The starting design was a nanobody modelled against a GIY-YIG domain-containing protein from Bacillota. Residues are numbered sequentially along each chain, without an antibody numbering scheme.

Target sequence: MATKAYMYVLSCADGSLYTGYTTDLDKRIKTHNSGKGAKYTRARLPVTLLYYEEFPDKAAAMSAESRFKRRKRQQKLDYISRQDPKKSSS

Starting nanobody: QVQLVESGGGLVQAGGSLRLSCAASGFTGRIIDVRWYRQAPGKEREWVAAIDYHLSLTYYADSVKGRFTISRDNAKNTVYLQMNSLKPEDTAVYYCNVNVYDRRRGLLSYWGQGTQVTVSA

Predicted structure:
């Protein structure tokens, strides 16, 4: 049975965003925080989960990851904010 | 304005426990994650634990794994750090770092003033 996959976004220690894909969110983020993940995140620990989306397989998650990476920072944050309930800033 | 209130520090003997609290208020938007750091005299500040507000996943530095637990109280915008089996090496000033997303201002980061934890042998 195929395992579902995720596109995910991490908030890094310096405030930058990292986009990836995985079949196991908890394990992957723990790998990042142990310093054995990506070169980008290894230099910017700790990282925390900011957002994720579930997909039926790895190919779909990888495609979503690729599309999301091309967005500008503000576009990424705006997209994420529309997916969850949030406190209005008024 | 934005206020972070850290509390729960103090003096405890080795093997003891303390619970730190970080209460955030006065900000707009929503909390993305909360992180605990500590800084011992003569050392660089180091990350200790983190919790995200999306799935409430928790992460720990190797030096505290199994002894410290981070948790949150959604109703109070408060995050706790339960510190068990404390060692003299845990002696440090502990800082709360709260990261918030605001639609107008983007991602904002706030730091508390720190709370002292002292573990005597």
């Amino acid at each position: 049975m195929a395992t579902k996959a995720y596109m995910y976004v991490l908030s890094c220690a310096d405030g930058s965003l990292y986009t990836g894909y995985t079949t196991d969110l908890d394990k992957r983020i723990k790998t990042h925080n142990s310093g054995k993940g990506a070169k980008y995140t290894r230099a910017r620990l700790p990282v925390t989960l900011l957002y994720y989306e579930e997909f039926p397989d790895k190919a779909a998650a990888m495609s979503a990851e690729s599309r999301f990476k091309r967005r500008k920072r503000q576009q990424k944050l705006d997209y994420i904010s529309r997916q969850d309930p949030k406190k209005s800033s008024s | 304005q934005v206020q972070l209130v850290e509390s729960g520090g103090g003096l405890v003997q080795a093997g003891g426990s303390l619970r730190l609290s970080c209460a955030a208020s006065g900000f707009t938007g929503r909390i993305i994650d909360v992180r605990w750091y500590r800084q011992a005299p003569g050392k660089e500040r180091e990350w200790v634990a983190a919790i995200d507000y999306h799935l409430s996943l928790t992460y720990y530095a190797d030096s505290v794994k199994g002894r410290f637990t981070i948790s949150r109280d959604n109703a109070k915008n408060t995050v706790y750090l339960q510190m068990n089996s404390l060692k003299p090496e845990d002696t440090a000033v502990y800082y709360c770092n709260v990261n918030v997303y605001d639609r107008r201002r983007g991602l904002l980061s706030y730091w508390g003033q720190g709370t002292q934890v002292t573990v005597s042998a």

The binder's CDR1 and CDR2 lay over the target strands carrying Ser11 and Thr48 to Tyr52, with binder Tyr59 reaching a helix at target Ile29. Framework residues Tyr37 and Trp47 met the target's loop residue Pro46, while CDR3 rested against another helix at target Leu77 and Ser81.

All structures and outcomes here were computed by structure prediction, and no binding was measured. Each trial altered the current lead, the best binder up to that point, and was compared with it.

## Trial 1: position 101

The substitution p.Tyr101Val shrank a CDR3 residue that lay against target Leu77 and Ser81. Predicted affinity was essentially unchanged, and the starting design remained the current lead. Valine kept only the Ser81 contact, while binder Arg30 gained a hydrogen bond to the target's Ile80 backbone and binder Arg103 a salt bridge to target Asp78. The aromatic ring therefore seemed dispensable.

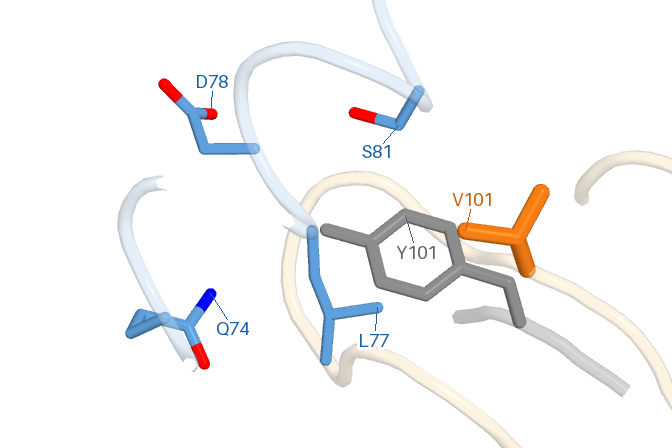
Close-up of p.Tyr101Val, with the old side chain gray, the new one orange, and target Gln74, Leu77, Asp78 and Ser81 blue. Throughout, dashed lines are the polar contacts of just the one model drawn; a bond that most other predictions lack is treated as absent in the text.

## Trial 2: positions 30 and 52

In CDR1, p.Arg30Tyr replaced a residue that grazed target Ile80, and in CDR2, p.Asp52Tyr replaced one touching target Leu49. The pair was computed to be unfavorable and was dropped. The variant could not be placed reliably on the target, leaving no contacts to interpret and no way to divide the blame.

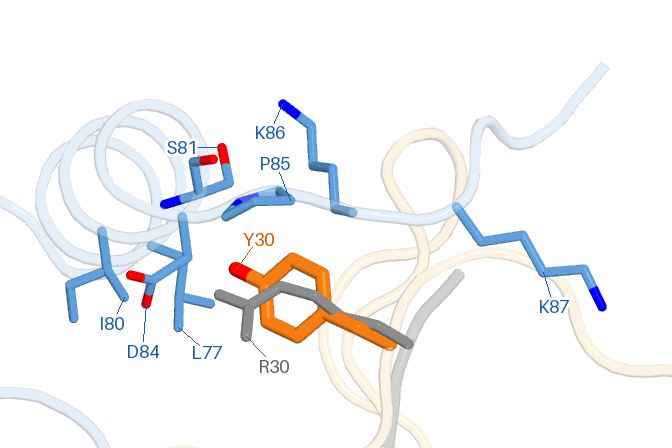
p.Arg30Tyr, overlaid on the earlier design's pose, near target Ile80, Ser81 and Pro85.

## Trial 3: position 102

Asp102 in CDR3 had no consistent partner on the target, and p.Asp102Phe exchanged its charge for an aromatic ring. This was predicted to impair binding and was not kept. The binder's position became uncertain, which the contacts did not explain. The aspartate may have helped to shape its own loop.

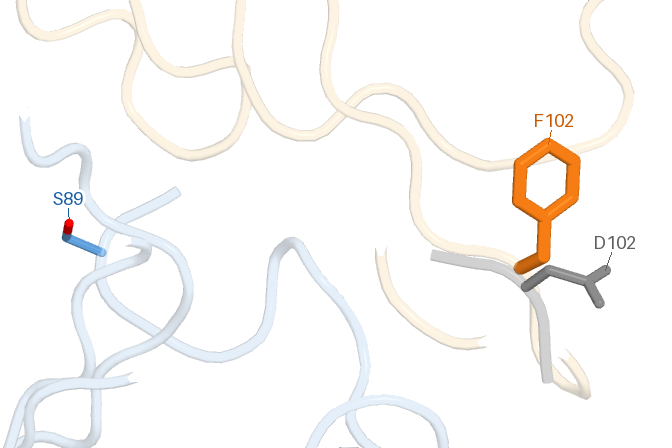
p.Asp102Phe shown with target Ser89.

## Trial 4: position 33

The substitution p.Asp33Asn neutralized a CDR1 residue that touched target Thr48 and hydrogen-bonded to it. Predicted affinity was lower, so aspartate stayed. No dependable binding arrangement emerged. Asparagine is nearly the same size but swaps an acceptor oxygen for a donor group, suggesting that the carboxylate itself mattered.

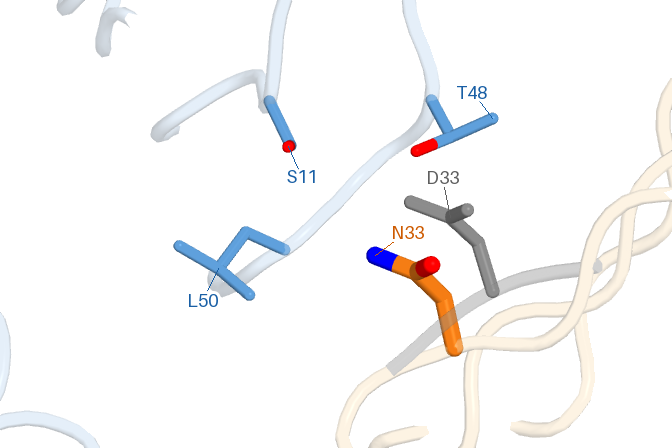
p.Asp33Asn beside target Ser11, Thr48 and Leu50.

## Trial 5: position 52

With p.Asp52Met, the CDR2 aspartate against target Leu49 became a longer, nonpolar residue. The change was computed to be unfavorable and was discarded. Again the complex was too uncertain to read. A leucine neighbor might seem to invite methionine, but both replacements tried here were larger and uncharged, so the position may have needed aspartate's compactness or charge.

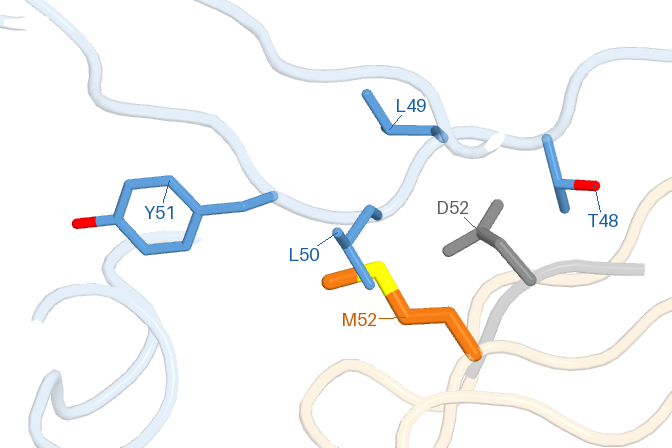
p.Asp52Met alongside target Thr48, Leu49, Leu50 and Tyr51.

## Trial 6: position 54

His54 in CDR2 leaned on target Tyr52, and p.His54Ile made it aliphatic. Predicted affinity was much higher, and this variant became the current lead. Isoleucine retained that contact and also reached target Leu49 and Leu50, while binder Arg35 added a hydrogen bond to target Thr48. A nonpolar side chain probably covered this greasy stretch of strand better than the polar imidazole had.

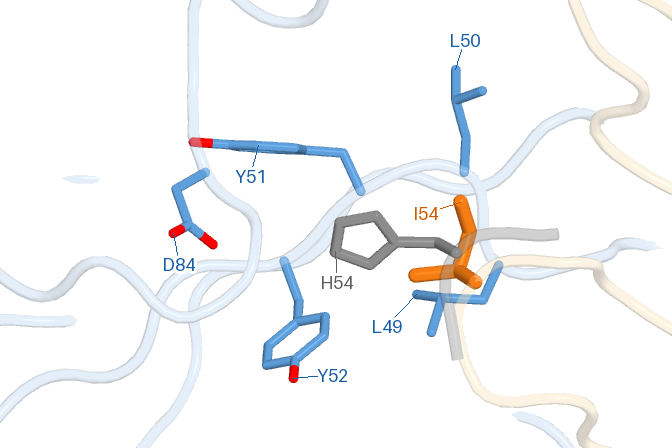
p.His54Ile with target Leu49, Leu50, Tyr51 and Tyr52.

## Trial 7: position 101

Next, p.Tyr101Leu replaced the CDR3 tyrosine resting on target Leu77 and Ser81. It was predicted to improve binding and joined Ile54 in the current lead. Leucine lay against target Ile80 and Ser81, and binder Arg30 hydrogen-bonded to the Ile80 backbone. That bond had also appeared with valine, without net benefit, so leucine's longer nonpolar reach toward Ile80 was the likelier explanation, although the two trials began from different leads.

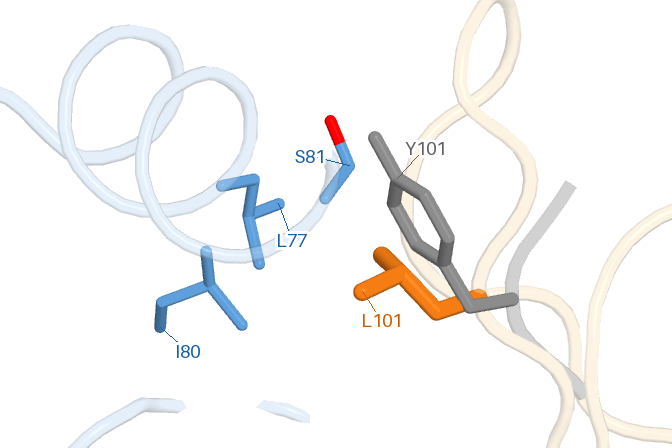
p.Tyr101Leu at target Leu77, Ile80 and Ser81.

## Trial 8: position 55

The substitution p.Leu55Thr shortened a CDR2 side chain that touched target Leu49 and Tyr52. Predicted affinity was lower, and leucine was retained. Threonine no longer reached Tyr52. Despite some new packing around target Pro46 and Thr48, binder Arg30 lost its bond to target Ile80, and binder Arg35 lost bonds to target Ser11 and Thr48. The smaller, more polar residue probably covered the hydrophobic patch too poorly to hold the binder's position.

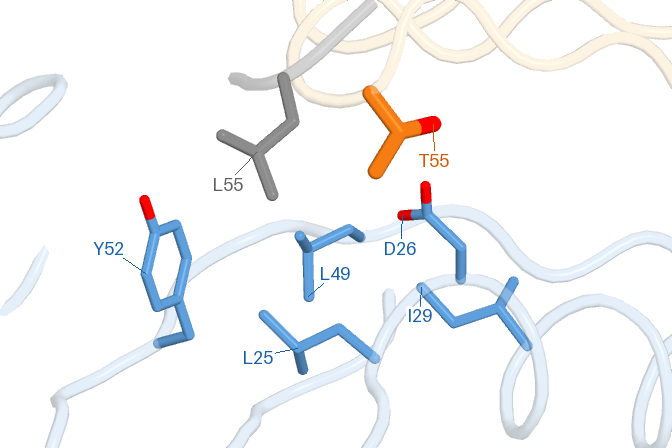
p.Leu55Thr near target Leu25, Leu49 and Tyr52.

## Trial 9: positions 35 and 101

Here p.Arg35Gln removed the CDR1 arginine that hydrogen-bonded to target Ser11 and Thr48, and p.Leu101Glu put a charge where CDR3 met target Ile80 and Ser81. Together they were computed to be strongly unfavorable, and neither was kept. The prediction settled on no trustworthy complex. Either a shortened hydrogen-bond donor or a carboxylate beside isoleucine could have been costly, but the trial did not separate them.

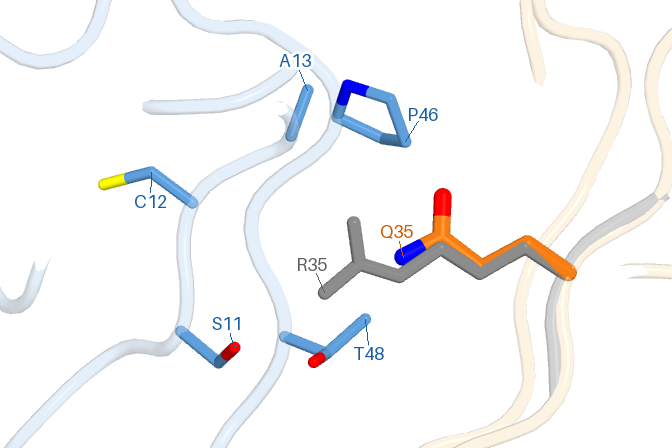
p.Arg35Gln, superimposed on the earlier design's pose, with target Ser11, Cys12, Pro46 and Thr48.

## Trial 10: positions 32 and 55

The substitution p.Ile32Gly deleted a CDR1 side chain touching target Leu50, while p.Leu55Tyr enlarged the CDR2 residue on target Leu49 and Tyr52. Predicted affinity was far lower, and the current lead stood. Tyrosine kept those partners and added target Leu25, but glycine only brushed Leu49. The contacts of binder Tyr37 with target Pro46 and binder Trp47 with target Asn33 also disappeared. Lost packing at position 32, crowding at position 55, or both may have shifted the binder.

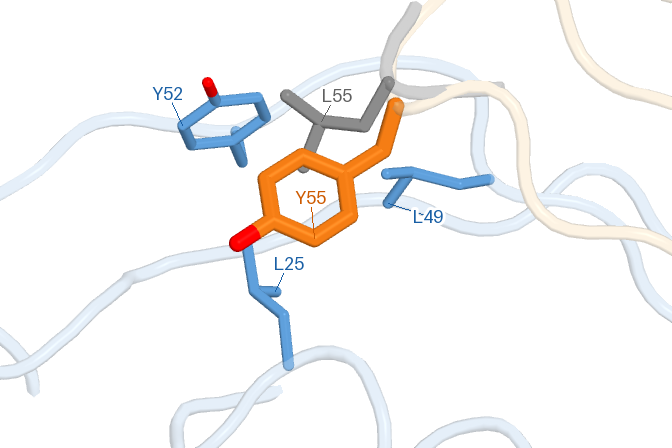
p.Leu55Tyr among target Leu25, Leu49 and Tyr52.

## Trial 11: position 55

With p.Leu55Gly, the side chain spanning target Leu49 and Tyr52 was removed entirely. This was predicted to impair binding and was set aside. Glycine scarcely met Leu49, and although binder Ile54 picked up target Tyr51, binder Tyr37 left target Pro46. As with threonine, the result suggested that this patch needed substantial nonpolar bulk.

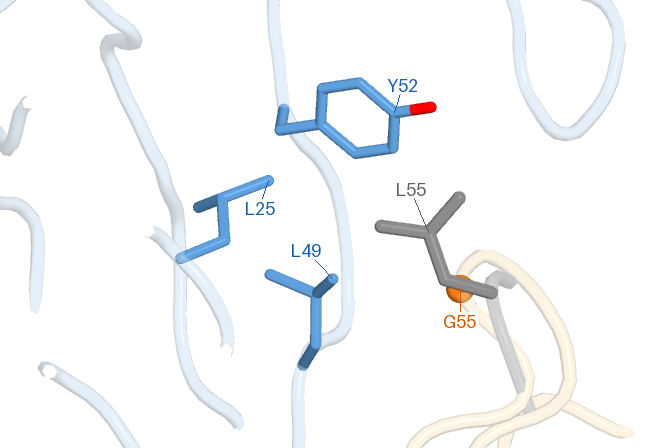
p.Leu55Gly facing target Leu25, Leu49 and Tyr52.

## Trial 12: positions 54 and 59

In CDR2, p.Ile54Phe altered the residue touching target Leu49, Leu50, Tyr52 and Pro85, and p.Tyr59Val altered the one lying along target Ile29, Lys30 and Asn33. Predicted affinity was about the same, so the current lead was retained. Phenylalanine traded Leu50 for Tyr51, valine kept only Asn33, and binder Arg35 lost its bond to target Thr48. Position 54 apparently tolerated another hydrophobic shape, though opposing effects of the two substitutions could have cancelled.

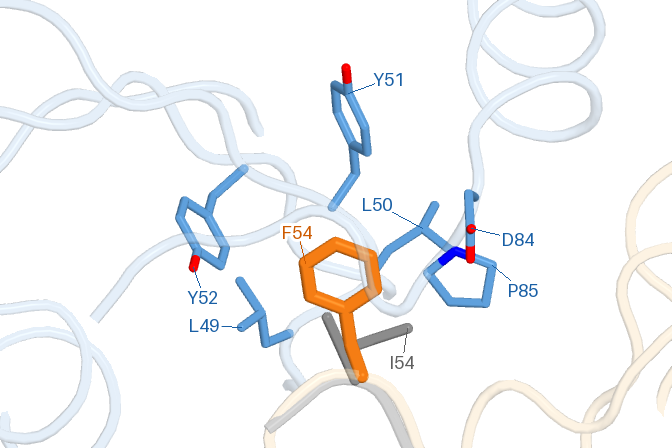
p.Ile54Phe against target Leu49, Leu50, Tyr51, Tyr52 and Pro85.

## Trial 13: positions 50 and 54

The substitution p.Ala50Val enlarged a CDR2 residue that only just reached target Thr48, while p.Ile54Val trimmed the one on target Leu49, Leu50, Tyr52 and Pro85. The combination was computed to be favorable, and both valines entered the current lead.

Binder Val50 sat against target Pro46 and Thr48, and binder Val54 kept the strand contacts while giving up Pro85. Binder Arg35 gained a hydrogen bond to the Pro46 backbone, and binder Tyr59 bonded to the side chain and backbone of target Asp26. Filling a small gap may have seated the binder more snugly, but this trial alone could not credit either substitution.

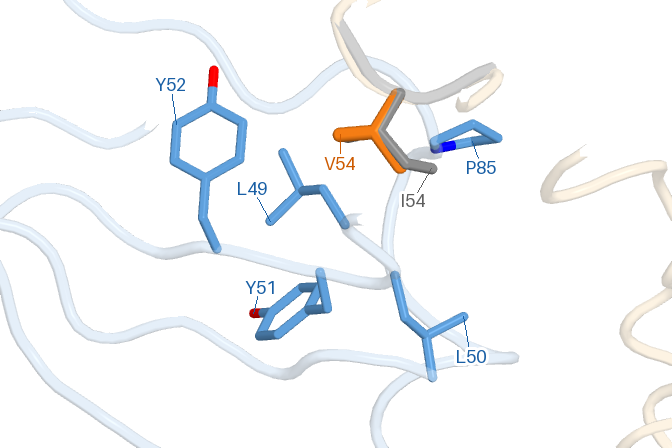
p.Ile54Val beside target Leu49, Leu50, Tyr52 and Pro85.

## Trial 14: position 106

Gly106 in CDR3 made glancing contact with target Leu77, and p.Gly106Glu gave it an acidic side chain. The computed effect on binding was neutral, and glycine stayed. Glutamate found no stable partner. Binder Arg105 gained a salt bridge to target Asp78 and, through its backbone, a hydrogen bond to target Gln74, while binder Leu101 lost target Ile80. These changes may have offset each other, and exposed salt bridges often add little.

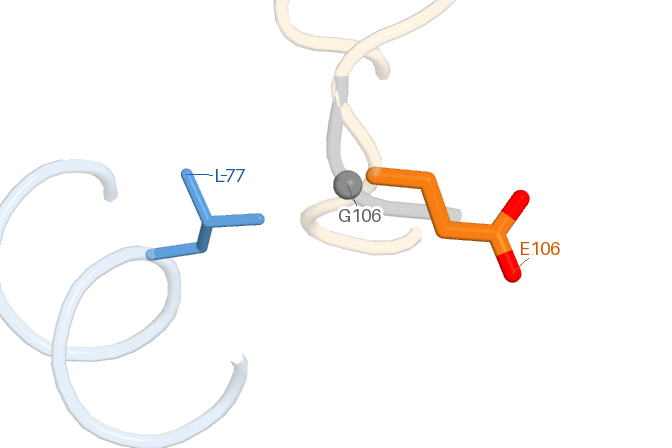
p.Gly106Glu next to target Leu77.

## Trial 15: position 35

The substitution p.Arg35Tyr replaced the CDR1 residue that hydrogen-bonded to the backbones of target Ser11, Cys12 and Pro46 and to the side chains of Ser11 and Thr48. It was predicted to impair binding severely and was rejected. Tyrosine touched Pro46 and Thr48 but made none of those bonds. Binder Tyr37 and Val50 also lost Pro46, and binder Trp47 lost target Asn33. Arginine's long reach and multiple donor groups probably anchored this whole region.

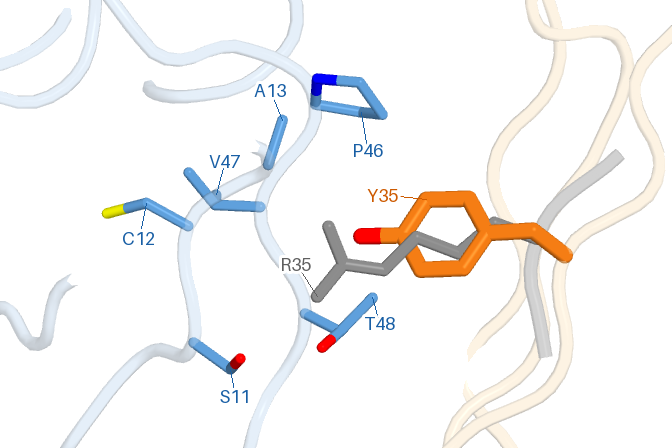
p.Arg35Tyr with target Ser11, Cys12, Pro46 and Thr48.

## Trial 16: positions 50 and 57

In CDR2, p.Val50Ala cut back the residue on target Pro46 and Thr48, and p.Leu57Phe enlarged the one touching target Asp26. Predicted affinity was lower, and the pair was not carried forward. Phenylalanine spread across target Leu25, Asp26, Ile29 and Leu49, whereas alanine hardly reached Thr48. Binder Arg35 lost bonds to target Ser11 and Pro46, and binder Tyr37 lost Pro46. The ring's wider coverage apparently did not make up for this loosening, though its own effect remained unknown.

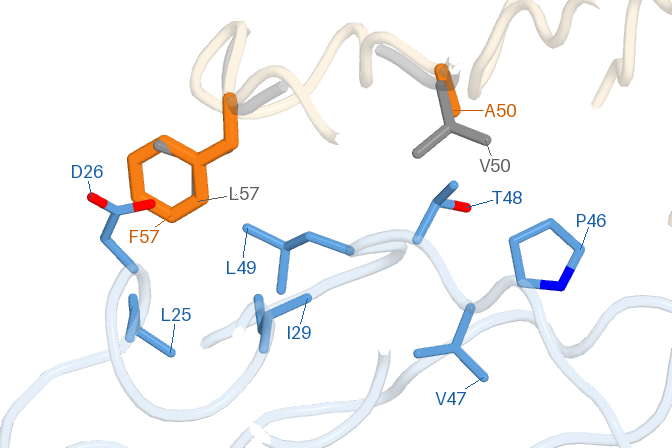
p.Leu57Phe and p.Val50Ala near target Leu25, Asp26, Ile29, Pro46, Thr48 and Leu49.

## Trial 17: positions 33 and 35

This trial combined p.Asp33Gln, at the CDR1 residue bonded to target Thr48, with p.Arg35Tyr, at the arginine bonded to target Ser11, Cys12, Pro46 and Thr48. The pair was computed to be highly unfavorable, leaving the current lead in place. Glutamine hydrogen-bonded to Ser11 and Thr48, but tyrosine only skimmed Pro46 and Thr48. The binder's Tyr37, Trp47 and Val50 lost the same contacts as in trial 15. Losing arginine was probably enough to explain the result, and glutamine offered no rescue.

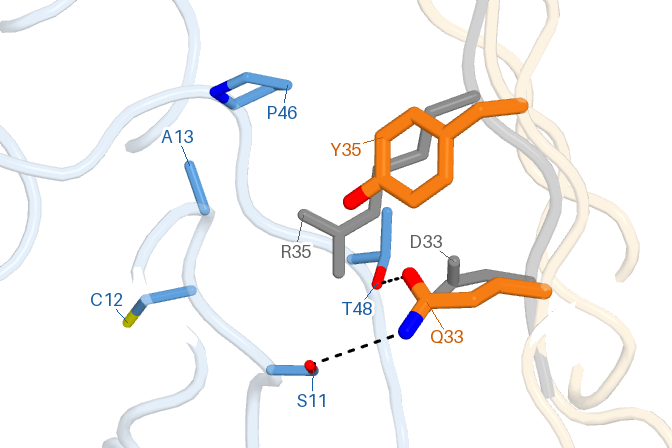
p.Arg35Tyr and p.Asp33Gln at target Ser11, Cys12, Pro46 and Thr48.

## Trial 18: position 50

The substitution p.Val50Leu lengthened the CDR2 side chain resting on target Pro46 and Thr48. Predicted affinity was much lower, so valine was kept. Leucine held only Pro46, binder Asp33 lost its hydrogen bond to Thr48, and binder Arg35 lost its bonds to target Ser11. The extra bulk probably wedged the surfaces apart beside these polar contacts.

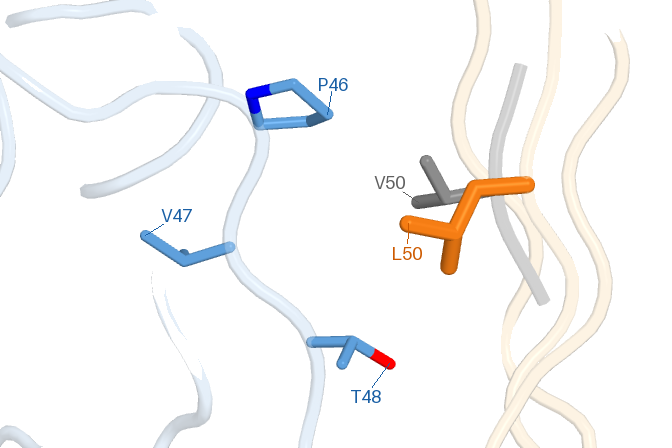
p.Val50Leu against target Pro46, Val47 and Thr48.

## Trial 19: position 50

On its own, p.Val50Ala shortened the same residue on target Pro46 and Thr48. It was predicted to impair binding, and the current lead was unchanged. Alanine made only marginal contact with Thr48, and the bonds from binder Arg35 to target Pro46 and from binder Tyr59 to target Asp26 vanished. Because binder Val54 was still present, this reversal showed that Val50 itself contributed, probably by filling a space too large for alanine and too small for leucine.

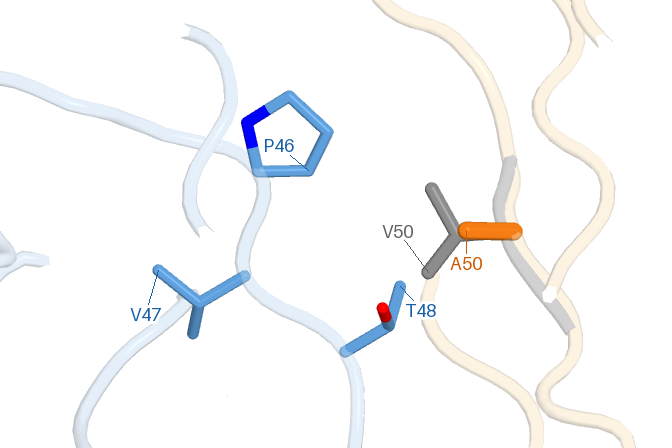
p.Val50Ala by target Pro46, Val47 and Thr48.

## The resulting design and the target's preferences

The best design overall came from trial 13 and differed from the start by p.Ala50Val, p.His54Val and p.Tyr101Leu. Its predicted affinity was far higher than the starting design's, and its interface was modelled with confidence.

Final nanobody: QVQLVESGGGLVQAGGSLRLSCAASGFTGRIIDVRWYRQAPGKEREWVAVIDYVLSLTYYADSVKGRFTISRDNAKNTVYLQMNSLKPEDTAVYYCNVNVLDRRRGLLSYWGQGTQVTVSA

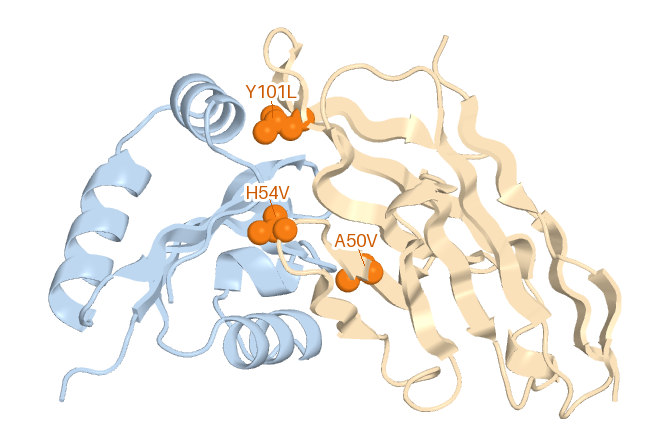
The whole final complex, with the target pale blue, the binder pale orange, and side chains that differ from the start as orange spheres.

The predictions favored a polar anchor surrounded by well-fitted nonpolar side chains. The anchor was binder Arg35, bonded to target Ser11, Cys12, Pro46 and Thr48, with binder Asp33 also holding Thr48. Beside it, target Pro46 and Thr48 were best matched by valine at binder position 50, with framework Tyr37 and Trp47 also meeting the proline.

On the target's Leu49, Leu50 and Tyr52 patch, the predictions favored a hydrophobic residue at binder position 54, such as isoleucine or valine, and leucine at position 55. On the helix bearing target Ile80 and Ser81, they favored leucine at binder position 101. Binder Ile32 and Tyr59 extended the interface, but neither was tested alone.

The predictions argued against replacing the binder's Arg35, neutralizing its Asp33, putting larger nonpolar residues in place of its Asp52 or Asp102, shrinking its Leu55, or under- or overfilling its position 50. Added contacts brought no predicted gain when they came with a disrupted anchor.